Mutational analysis of a minibinder against Lactococcus Spx

The surface that the starting binder covers on the regulatory protein Spx from Lactococcus has two parts. One is a patch of short helices and loops, where nonpolar and aromatic side chains lie beside a run of acidic ones. The other is the C-terminal stretch, which mixes charged and hydrophobic residues. The binder is an 89-residue protein with three helices. All structures here are computed rather than measured, and every effect on binding is a prediction drawn from them.

Target sequence: MIKLYTAAANSSSQKVRKWLMDHHLEFQEINLTKDTLTKEEVLAIFSLTEEGSDDIITRRGKAIQNLKEDFYSLTIQELIQAIVDNPLLLRQPLIIDSSHLQVGYHEEDIRKFLPREVRKVMIEDFAKKRKF

Starting binder sequence: MSKKEEKEMDKKIRKLAVEIADRAVDIKEADPEGPNSAADNFVQLVTAAYEDKGLPELTVKQHKKFRRYAVKRFRKENAKLEARMAAAS

Predicted structure:
């Protein structure tokens, strides 16, 4: 299931929505100004980032200015809670599925959301011991 | 956090990042005809690590280091695998 996170009407969000509809892809749209996010949902977004929070956290606007603490000293768990409390901390439009994340509209990159077969891997031995 | 504690945490972060990256490539090498790319394996192992290895306990700074180590290691090892597979075909 593709999820599309949007807030303000803008050309990028409209292009993403149109592309998904033109390709007959099922998606759920989440409105960052109205809808509630779960901690599990936000955690899944972090797990898909390439460089961590810098990929997904807005650099502008009141949402980031209202964070009074040293941003880089927050834990990921604390940042997840901050996003749940204020979803506008997320950059938008944000597109995810089980394997991919994209911010904004990028004509070639968005093709990664086209359907393909993926098999679950066995992770039991890898996951036996906490590191942190 | 002392400088010694920071070095110890960095070593743990690098070790986990390398383990995930290497495992992702190993899974593809063991099943080269399967539908997954090594990148598909990498995403699934990283995702599991957020719940299973305590990644949410990392600071934003430490988490960025983890992502950088993991992606760098993965790209290097996956490129080696792709070269080996191309030579064998």
């Amino acid at each position: 299931m593709i999820k599309l996170y949007t807030a303000a009407a803008n050309s990028s969000s409209q292009k993403v929505r149109k592309w998904l509809m033109d390709h007959h892809l099922e998606f759920q749209e989440i409105n960052l100004t109205k809808d509630t996010l779960t901690k599990e949902e936000v955690l899944a977004i972090f797990s898909l980032t390439e460089e961590g929070s810098d990929d997904i956290i807005t650099r502008r606007g009141k949402a980031i200015q209202n964070l009074k603490e040293d941003f880089y000293s927050l834990t990921i768990q604390e940042l997840i809670q901050a996003i749940v409390d204020n979803p506008l901390l997320l950059r938008q439009p944000l597109i995810i599925d089980s394997s991919h994340l994209q911010v904004g509209y990028h004509e070639e990159d968005i093709r990664k959301f086209l359907p393909r077969e993926v098999r679950k891997v066995m992770i039991e031995d890898f996951a036996k011991k906490r590191k942190f | 956090m002392s400088k010694k504690e920071e070095k110890e945490m960095d070593k743990k972060i690098r070790k986990l990042a390398v383990e995930i990256a290497d495992r992702a490539v190993d899974i593809k090498e063991a099943d080269p005809e399967g539908p997954n790319s090594a990148a598909d394996n990498f995403v699934q192992l990283v995702t599991a690590a957020y719940e299973d290895k305590g990644l949410p306990e990392l600071t934003v700074k430490q988490h960025k280091k983890f992502r950088r180590y993991a992606v760098k290691r993965f790209r290097k090892e996956n490129a080696k695998l792709e070269a080996r597979m191309a030579a064998a075909s």

Each trial makes one mutation in the running best, initially the starting binder, and is compared with it. Mutations always refer to binder residues.

Trial 1 makes N36Q in the loop before helix 2, where the asparagine rests against target R119 and hydrogen bonds to its backbone. Introducing N36Q leaves the predicted affinity about the same, and it is not kept. The binder settles differently, and the glutamine finds no stable partner. Binder L16, I20 and D31 also lose their contacts with target F132, F126 and R119, respectively. That these losses cost so little suggests that the C-terminal stretch contributes only weakly.

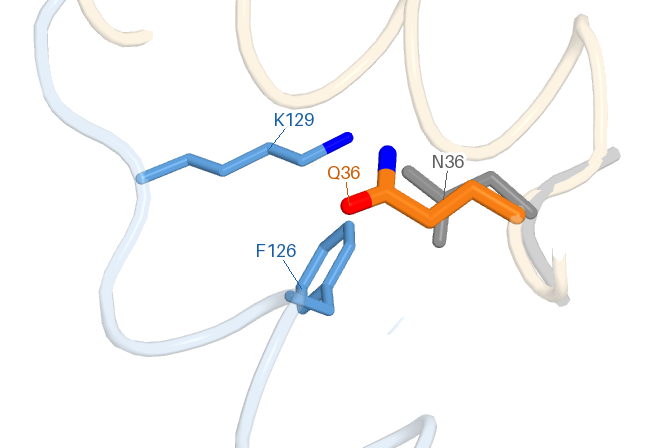
N36Q near target F126 and K129, with the old binder overlaid on the new pose; in the close-ups the old side chain is gray, the new one orange and target residues blue. Only one of the repeated predictions is pictured each time, with dashes for its possible hydrogen bonds; a bond that most other predictions lack is treated as absent in the text.

Trial 2 makes V60S in helix 3. The valine nestles among target F71, Y72 and L74 and shares a backbone hydrogen bond with L74. When introduced into this binder, V60S severely impairs predicted binding and is discarded. The serine touches target Y72 and S73 and hydrogen bonds to the Y72 backbone, but the contacts with F71 and L74 are gone, along with a few elsewhere. A small polar side chain probably cannot fill this hydrophobic site, and its new hydrogen bond seems poor compensation.

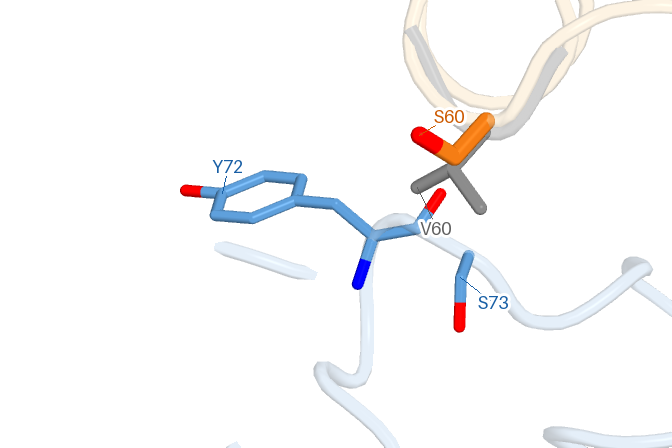
V60S with target Y72 and S73, the old binder overlaid on the new pose.

Trial 3 makes R67M in helix 3, where the arginine hydrogen bonds to the backbone of target S47, T49 and E50 and lies against E51. The R67M variant is predicted to be a better binder and becomes the running best. The methionine only grazes target S47, T49, E50 and G52. Binder R68 gains a nonpolar contact with target E51, while binder T47, K53 and H63 each lose a contact. These changes do not readily explain the gain. One possibility is that the arginine's hydrogen bonds fail to repay the cost of stripping water from its charge, a cost that methionine avoids.

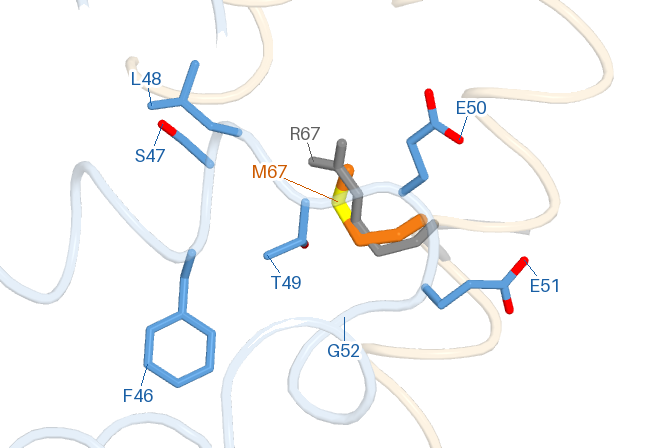
R67M beside the target segment from F46 to G52.

Trial 4 makes V60I. In the running best, the valine contacts target F71, Y72, L74 and L79 and keeps its backbone hydrogen bond to L74. V60I renders the binder neither more nor less potent in the prediction, so valine stays. The isoleucine meets the same four residues and adds a backbone hydrogen bond to target Y72. Taken with the serine result, this suggests that the site needs a branched hydrophobic side chain, with room for an extra carbon but no reward for it.

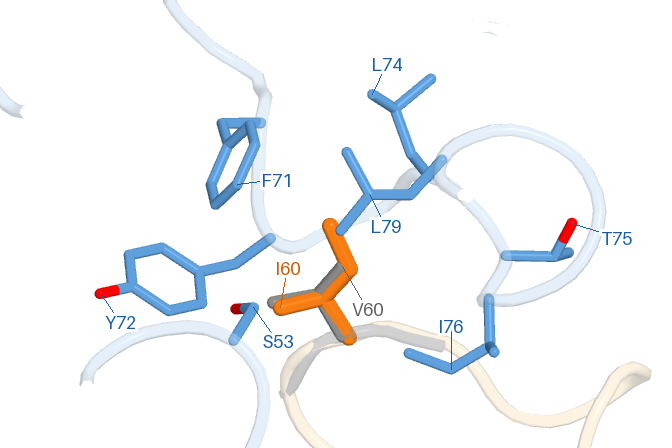
V60I among target S53, F71, Y72, L74, T75, I76 and L79.

Trial 5 makes H63V in helix 3, where the histidine leans on target I76. H63V is predicted to weaken binding and is not carried forward. The valine still touches I76, and binder M67 gains a contact with target E51, so the contacts do not account for the loss. The flat imidazole may fill this space better than a short branched side chain, and valine is also a relatively poor helix former.

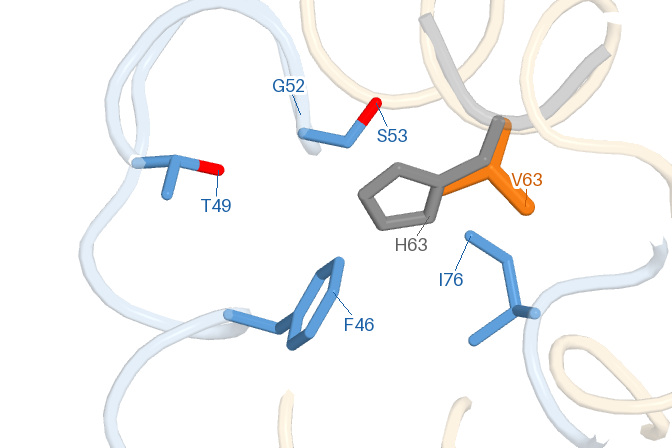
H63V with target F46, T49, G52, S53 and I76.

Trial 6 makes Q44Y in helix 2. The glutamine hydrogen bonds to the backbone of target R119 and V121 and lies along K120 and V121. With Q44Y, the computed verdict for binding is no real change, and glutamine is retained. The tyrosine holds no consistent contact with the target. As in trial 1, hydrogen bonds to the C-terminal stretch appear dispensable, perhaps because they do little more than replace bonds to water.

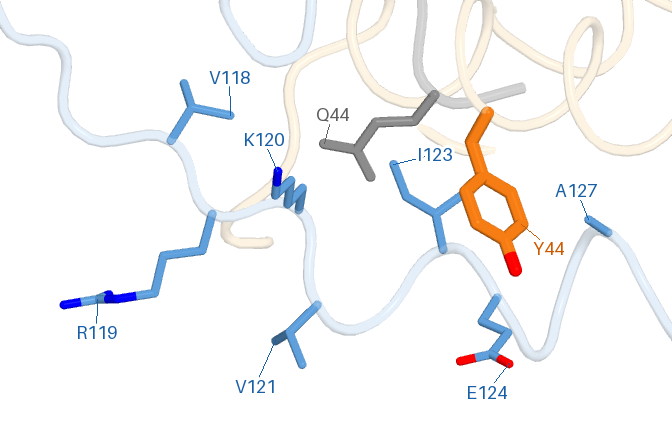
Q44Y near target V118 to V121, I123, E124 and A127.

Trial 7 makes A48L in helix 2, where the alanine sits against target I123. Introducing A48L has little effect on the modeled affinity, and it is set aside. The leucine no longer rests on I123 and merely brushes target F126. Extra hydrophobic bulk generally helps when it is buried, and here it seems to find no pocket.

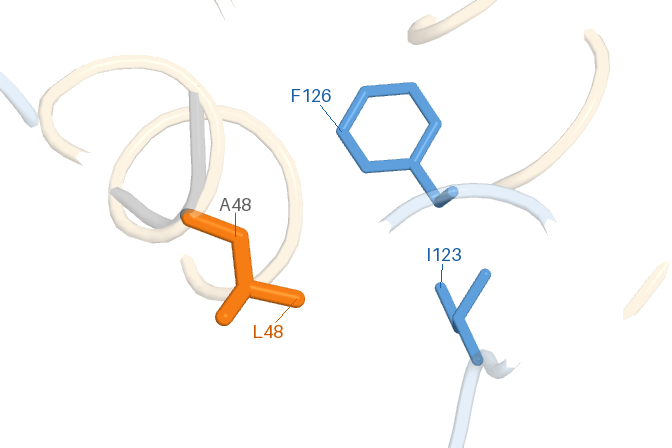
A48L with target I123 and F126.

Trial 8 makes D31P in the loop after helix 1, where the aspartate forms a salt bridge with target R119. In this binder, D31P has no appreciable effect on predicted binding and is not adopted. The proline makes no lasting contact with the target, while binder E33 comes to touch target R116. The salt bridge is probably worth little, consistent with its loss in trial 1.

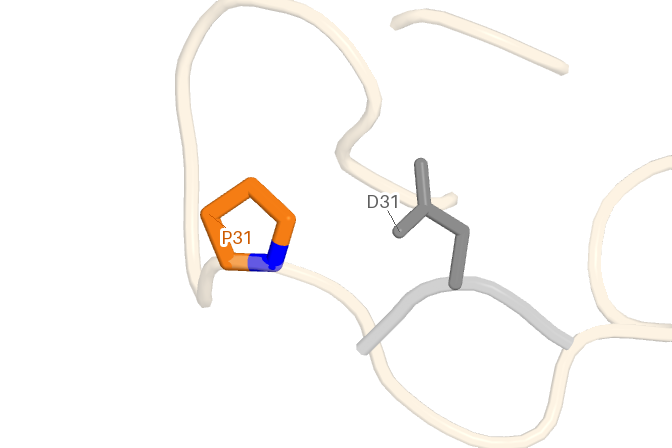
D31P with the old binder overlaid on the new pose and no target residue near enough to be drawn.

Trial 9 makes I20W in helix 1, where the isoleucine contacts target F126. The I20W variant is predicted to be a worse binder than the running best and is dropped. The tryptophan reaches target F126, A127 and R130. In addition, binder L16 touches R130, binder E19 forms a salt bridge with it, and binder R23 meets F126. The interface thus grows while the prediction worsens, which the contacts leave unexplained. The large indole may crowd the binder's own helices or hold the target's C-terminal stretch in an unfavorable position.

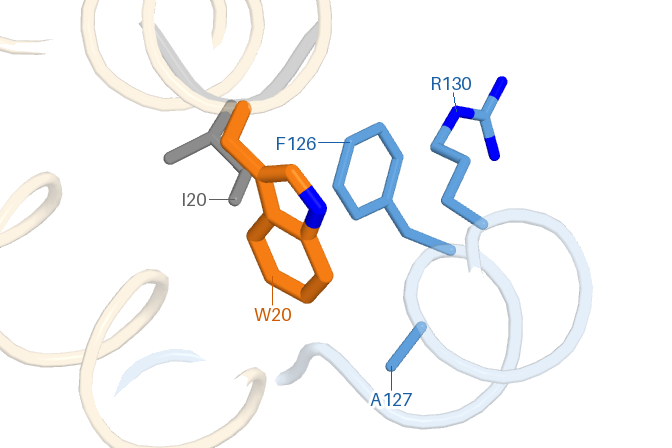
I20W with target F126, A127 and R130.

Trial 10 makes V46H in helix 2, where the valine touches target S47. V46H leaves the binder about as potent in the model, and valine remains. The histidine keeps that contact and adds a hydrogen bond to the S47 backbone. Binder T47 gains a contact with target S47, and binder M67 with E50 and E51, but binder V43 and R68 lose nonpolar contacts with target L48 and E51, respectively. The gains and losses plausibly cancel.

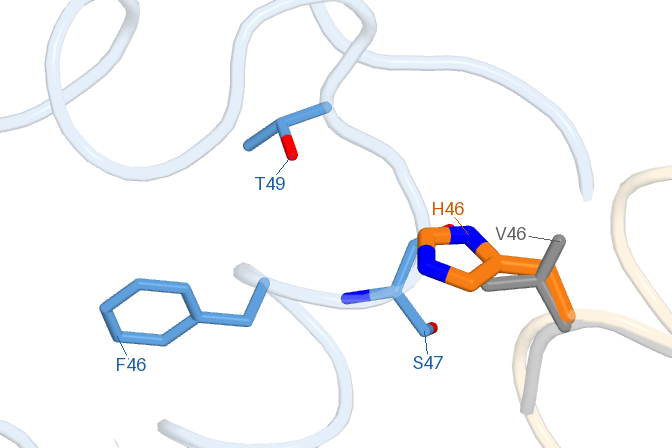
V46H with target F46, S47 and T49.

Trial 11 makes L45M in helix 2, where the leucine lies against target I123 and F126. L45M is predicted to leave binding essentially unchanged and is not kept. The methionine contacts the same pair, as might be expected of an exchange between nonpolar side chains of similar size.

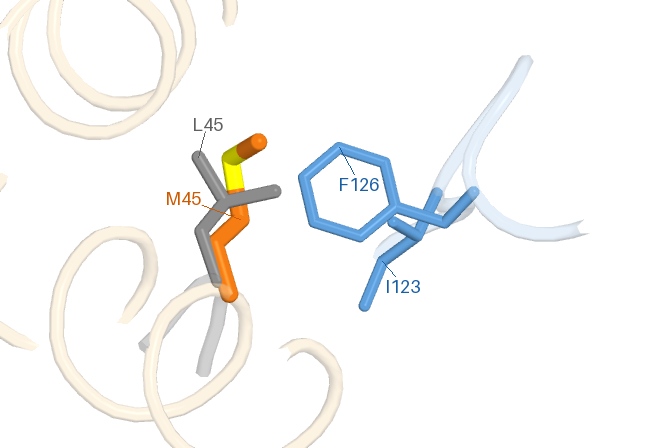
L45M with target I123 and F126.

Trial 12 makes G34W in the loop between helices 1 and 2, where the glycine only just reaches target R119. If G34W is introduced, the predicted result is about the same binding, so glycine stays. The tryptophan spreads over target R119 and V121. Covering more of the C-terminal stretch again brings no benefit, possibly because the ring remains partly exposed or because the loop gives up the flexibility of glycine.

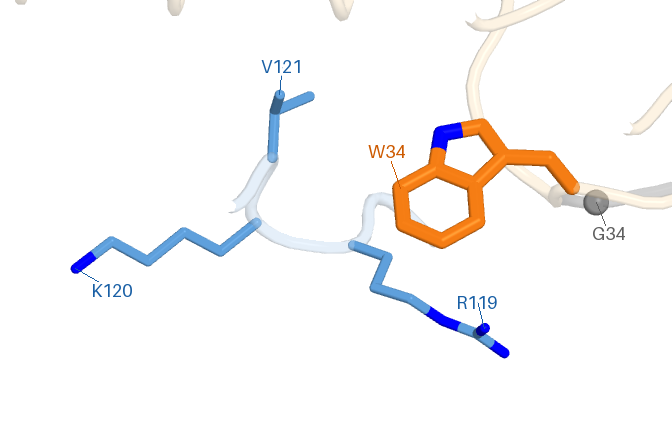
G34W with target R119, K120 and V121.

Trial 13 makes K12N in helix 1, where the lysine lightly touches target K131 and F132. Introducing K12N leaves the computed affinity much as it was, and the mutation is passed over. The asparagine skims F132, binder E19 forms a salt bridge with target K131, and binder I27 meets target V121. These peripheral adjustments near the end of the target chain seem to matter little.

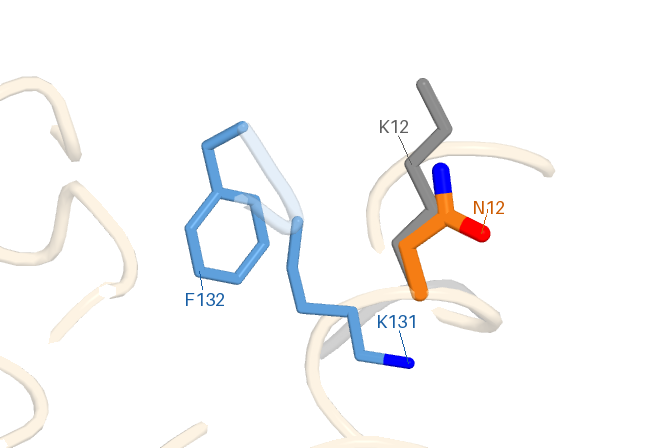
K12N with target K131 and F132.

Trial 14 makes P56L in the loop between helices 2 and 3. The proline rests on target Q77, and its backbone hydrogen bonds with I76 and Q77. When introduced into this binder, P56L improves predicted binding, and the variant, which also carries R67M, becomes the running best. The leucine keeps the Q77 contact and hydrogen bond, though not the bond to I76. The gains lie elsewhere: the backbone of binder T47 hydrogen bonds to target S47, binder Y50 reaches target I76, and binder M67 settles against S47. Removing the proline ring may free the loop enough for both flanking helices to seat more closely.

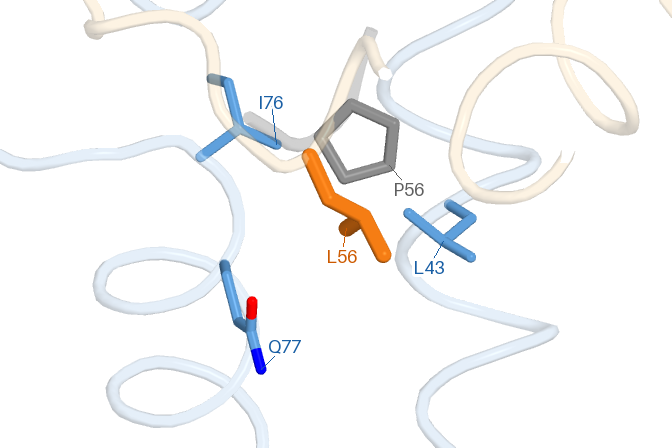
P56L with target L43, I76 and Q77.

Trial 15 makes L56I, replacing the leucine that touches target Q77 and shares a backbone hydrogen bond with it. The L56I variant is predicted to be about as good a binder as the running best, which keeps its leucine. The isoleucine preserves both interactions and also touches target I76. The exact branching appears unimportant, in keeping with the idea that either aliphatic residue relieves a constraint imposed by proline.

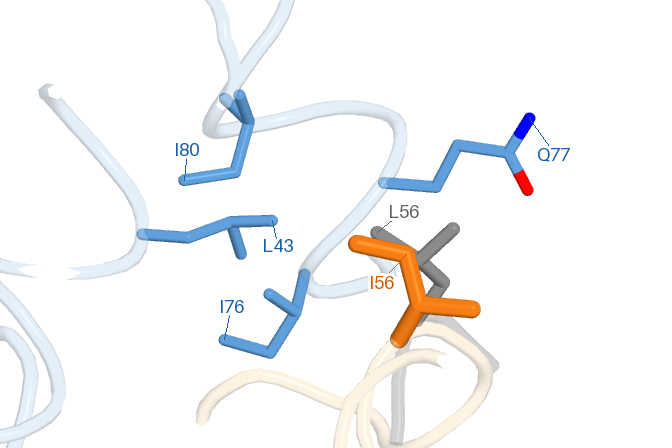
L56I with target L43, I76, Q77 and I80.

Trial 16 makes L58F in the same loop, where the leucine engages the target through a backbone hydrogen bond with I76. L58F renders the binder neither more nor less potent by prediction and is not retained. The phenylalanine keeps this bond and its ring adds no contact, so the interaction probably rests on the main chain.

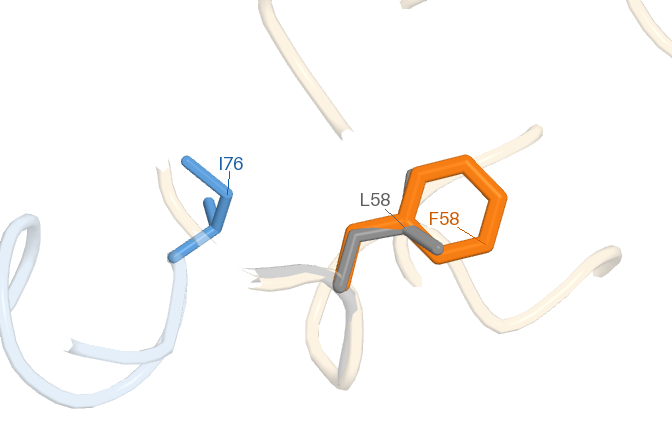
L58F with target I76.

Trial 17 makes L58W, again replacing the leucine whose backbone bonds to target I76. L58W is predicted to leave binding about the same, and leucine stays. The hydrogen bond persists, the indole finds no partner, and binder K64 loses a contact with target E51. Equivalent results for three side chains support a mainly backbone role for this position.

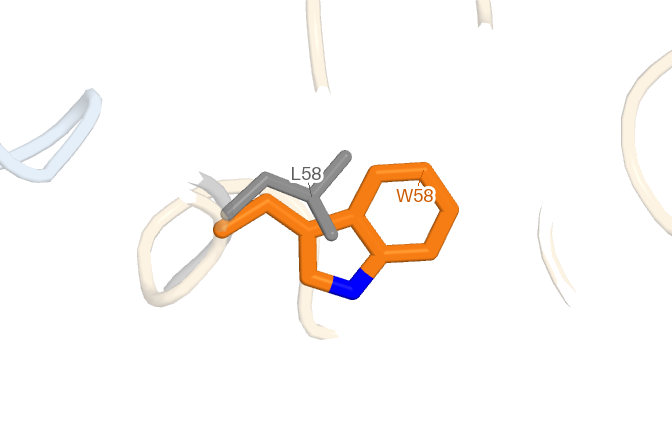
L58W, with no target residue near enough to be drawn.

The best design overall is P56L+R67M. It is predicted to bind far better than the starting binder, and its interface is modeled with confidence. That interface is built from helix 2, helix 3 and the loop between them, and it includes no steady contact with the target's C-terminal stretch.

Final binder sequence: MSKKEEKEMDKKIRKLAVEIADRAVDIKEADPEGPNSAADNFVQLVTAAYEDKGLLELTVKQHKKFMRYAVKRFRKENAKLEARMAAAS

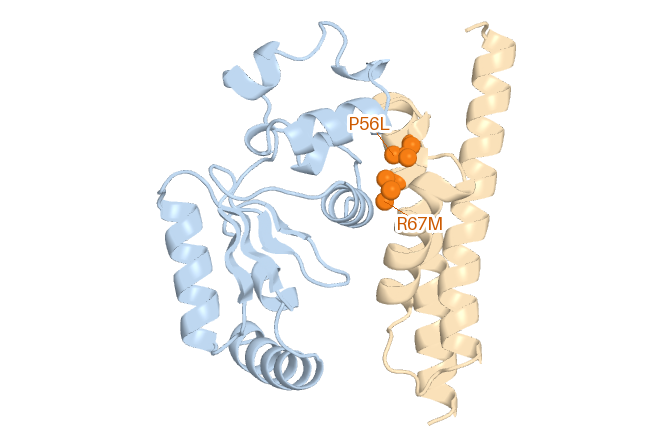
The final complex, with the target in pale blue, the binder in pale orange and the side chains that differ from the start as orange spheres.

The predictions favor a binder centered on the target segments from L43 to D54 and from F71 to L79. Binder position 60 needs a hydrophobic side chain, valine or isoleucine, to sit among target F71, Y72, L74 and L79. Histidine is preferred to valine at binder position 63, beside target F46 and I76, and methionine to arginine at 67, over target S47 and G52. Leucine or isoleucine suits binder position 56, next to target Q77, while position 58 accepts leucine or large aromatics and keeps its backbone bond to target I76.

The final model also places binder Y50 against target L43 and I76, hydrogen bonds binder T47 and D40 to target S47 and S98, and pairs binder K64, R68 and R75 with target D54, E51 and E50, respectively. These positions are not mutated, so their individual worth is untested. The predictions argue against a small polar residue at binder position 60 above all, and also against valine at 63, tryptophan at 20, and a return to proline at 56 or arginine at 67. None of the mutations facing the target's C-terminal stretch improves predicted binding, even when it adds contacts.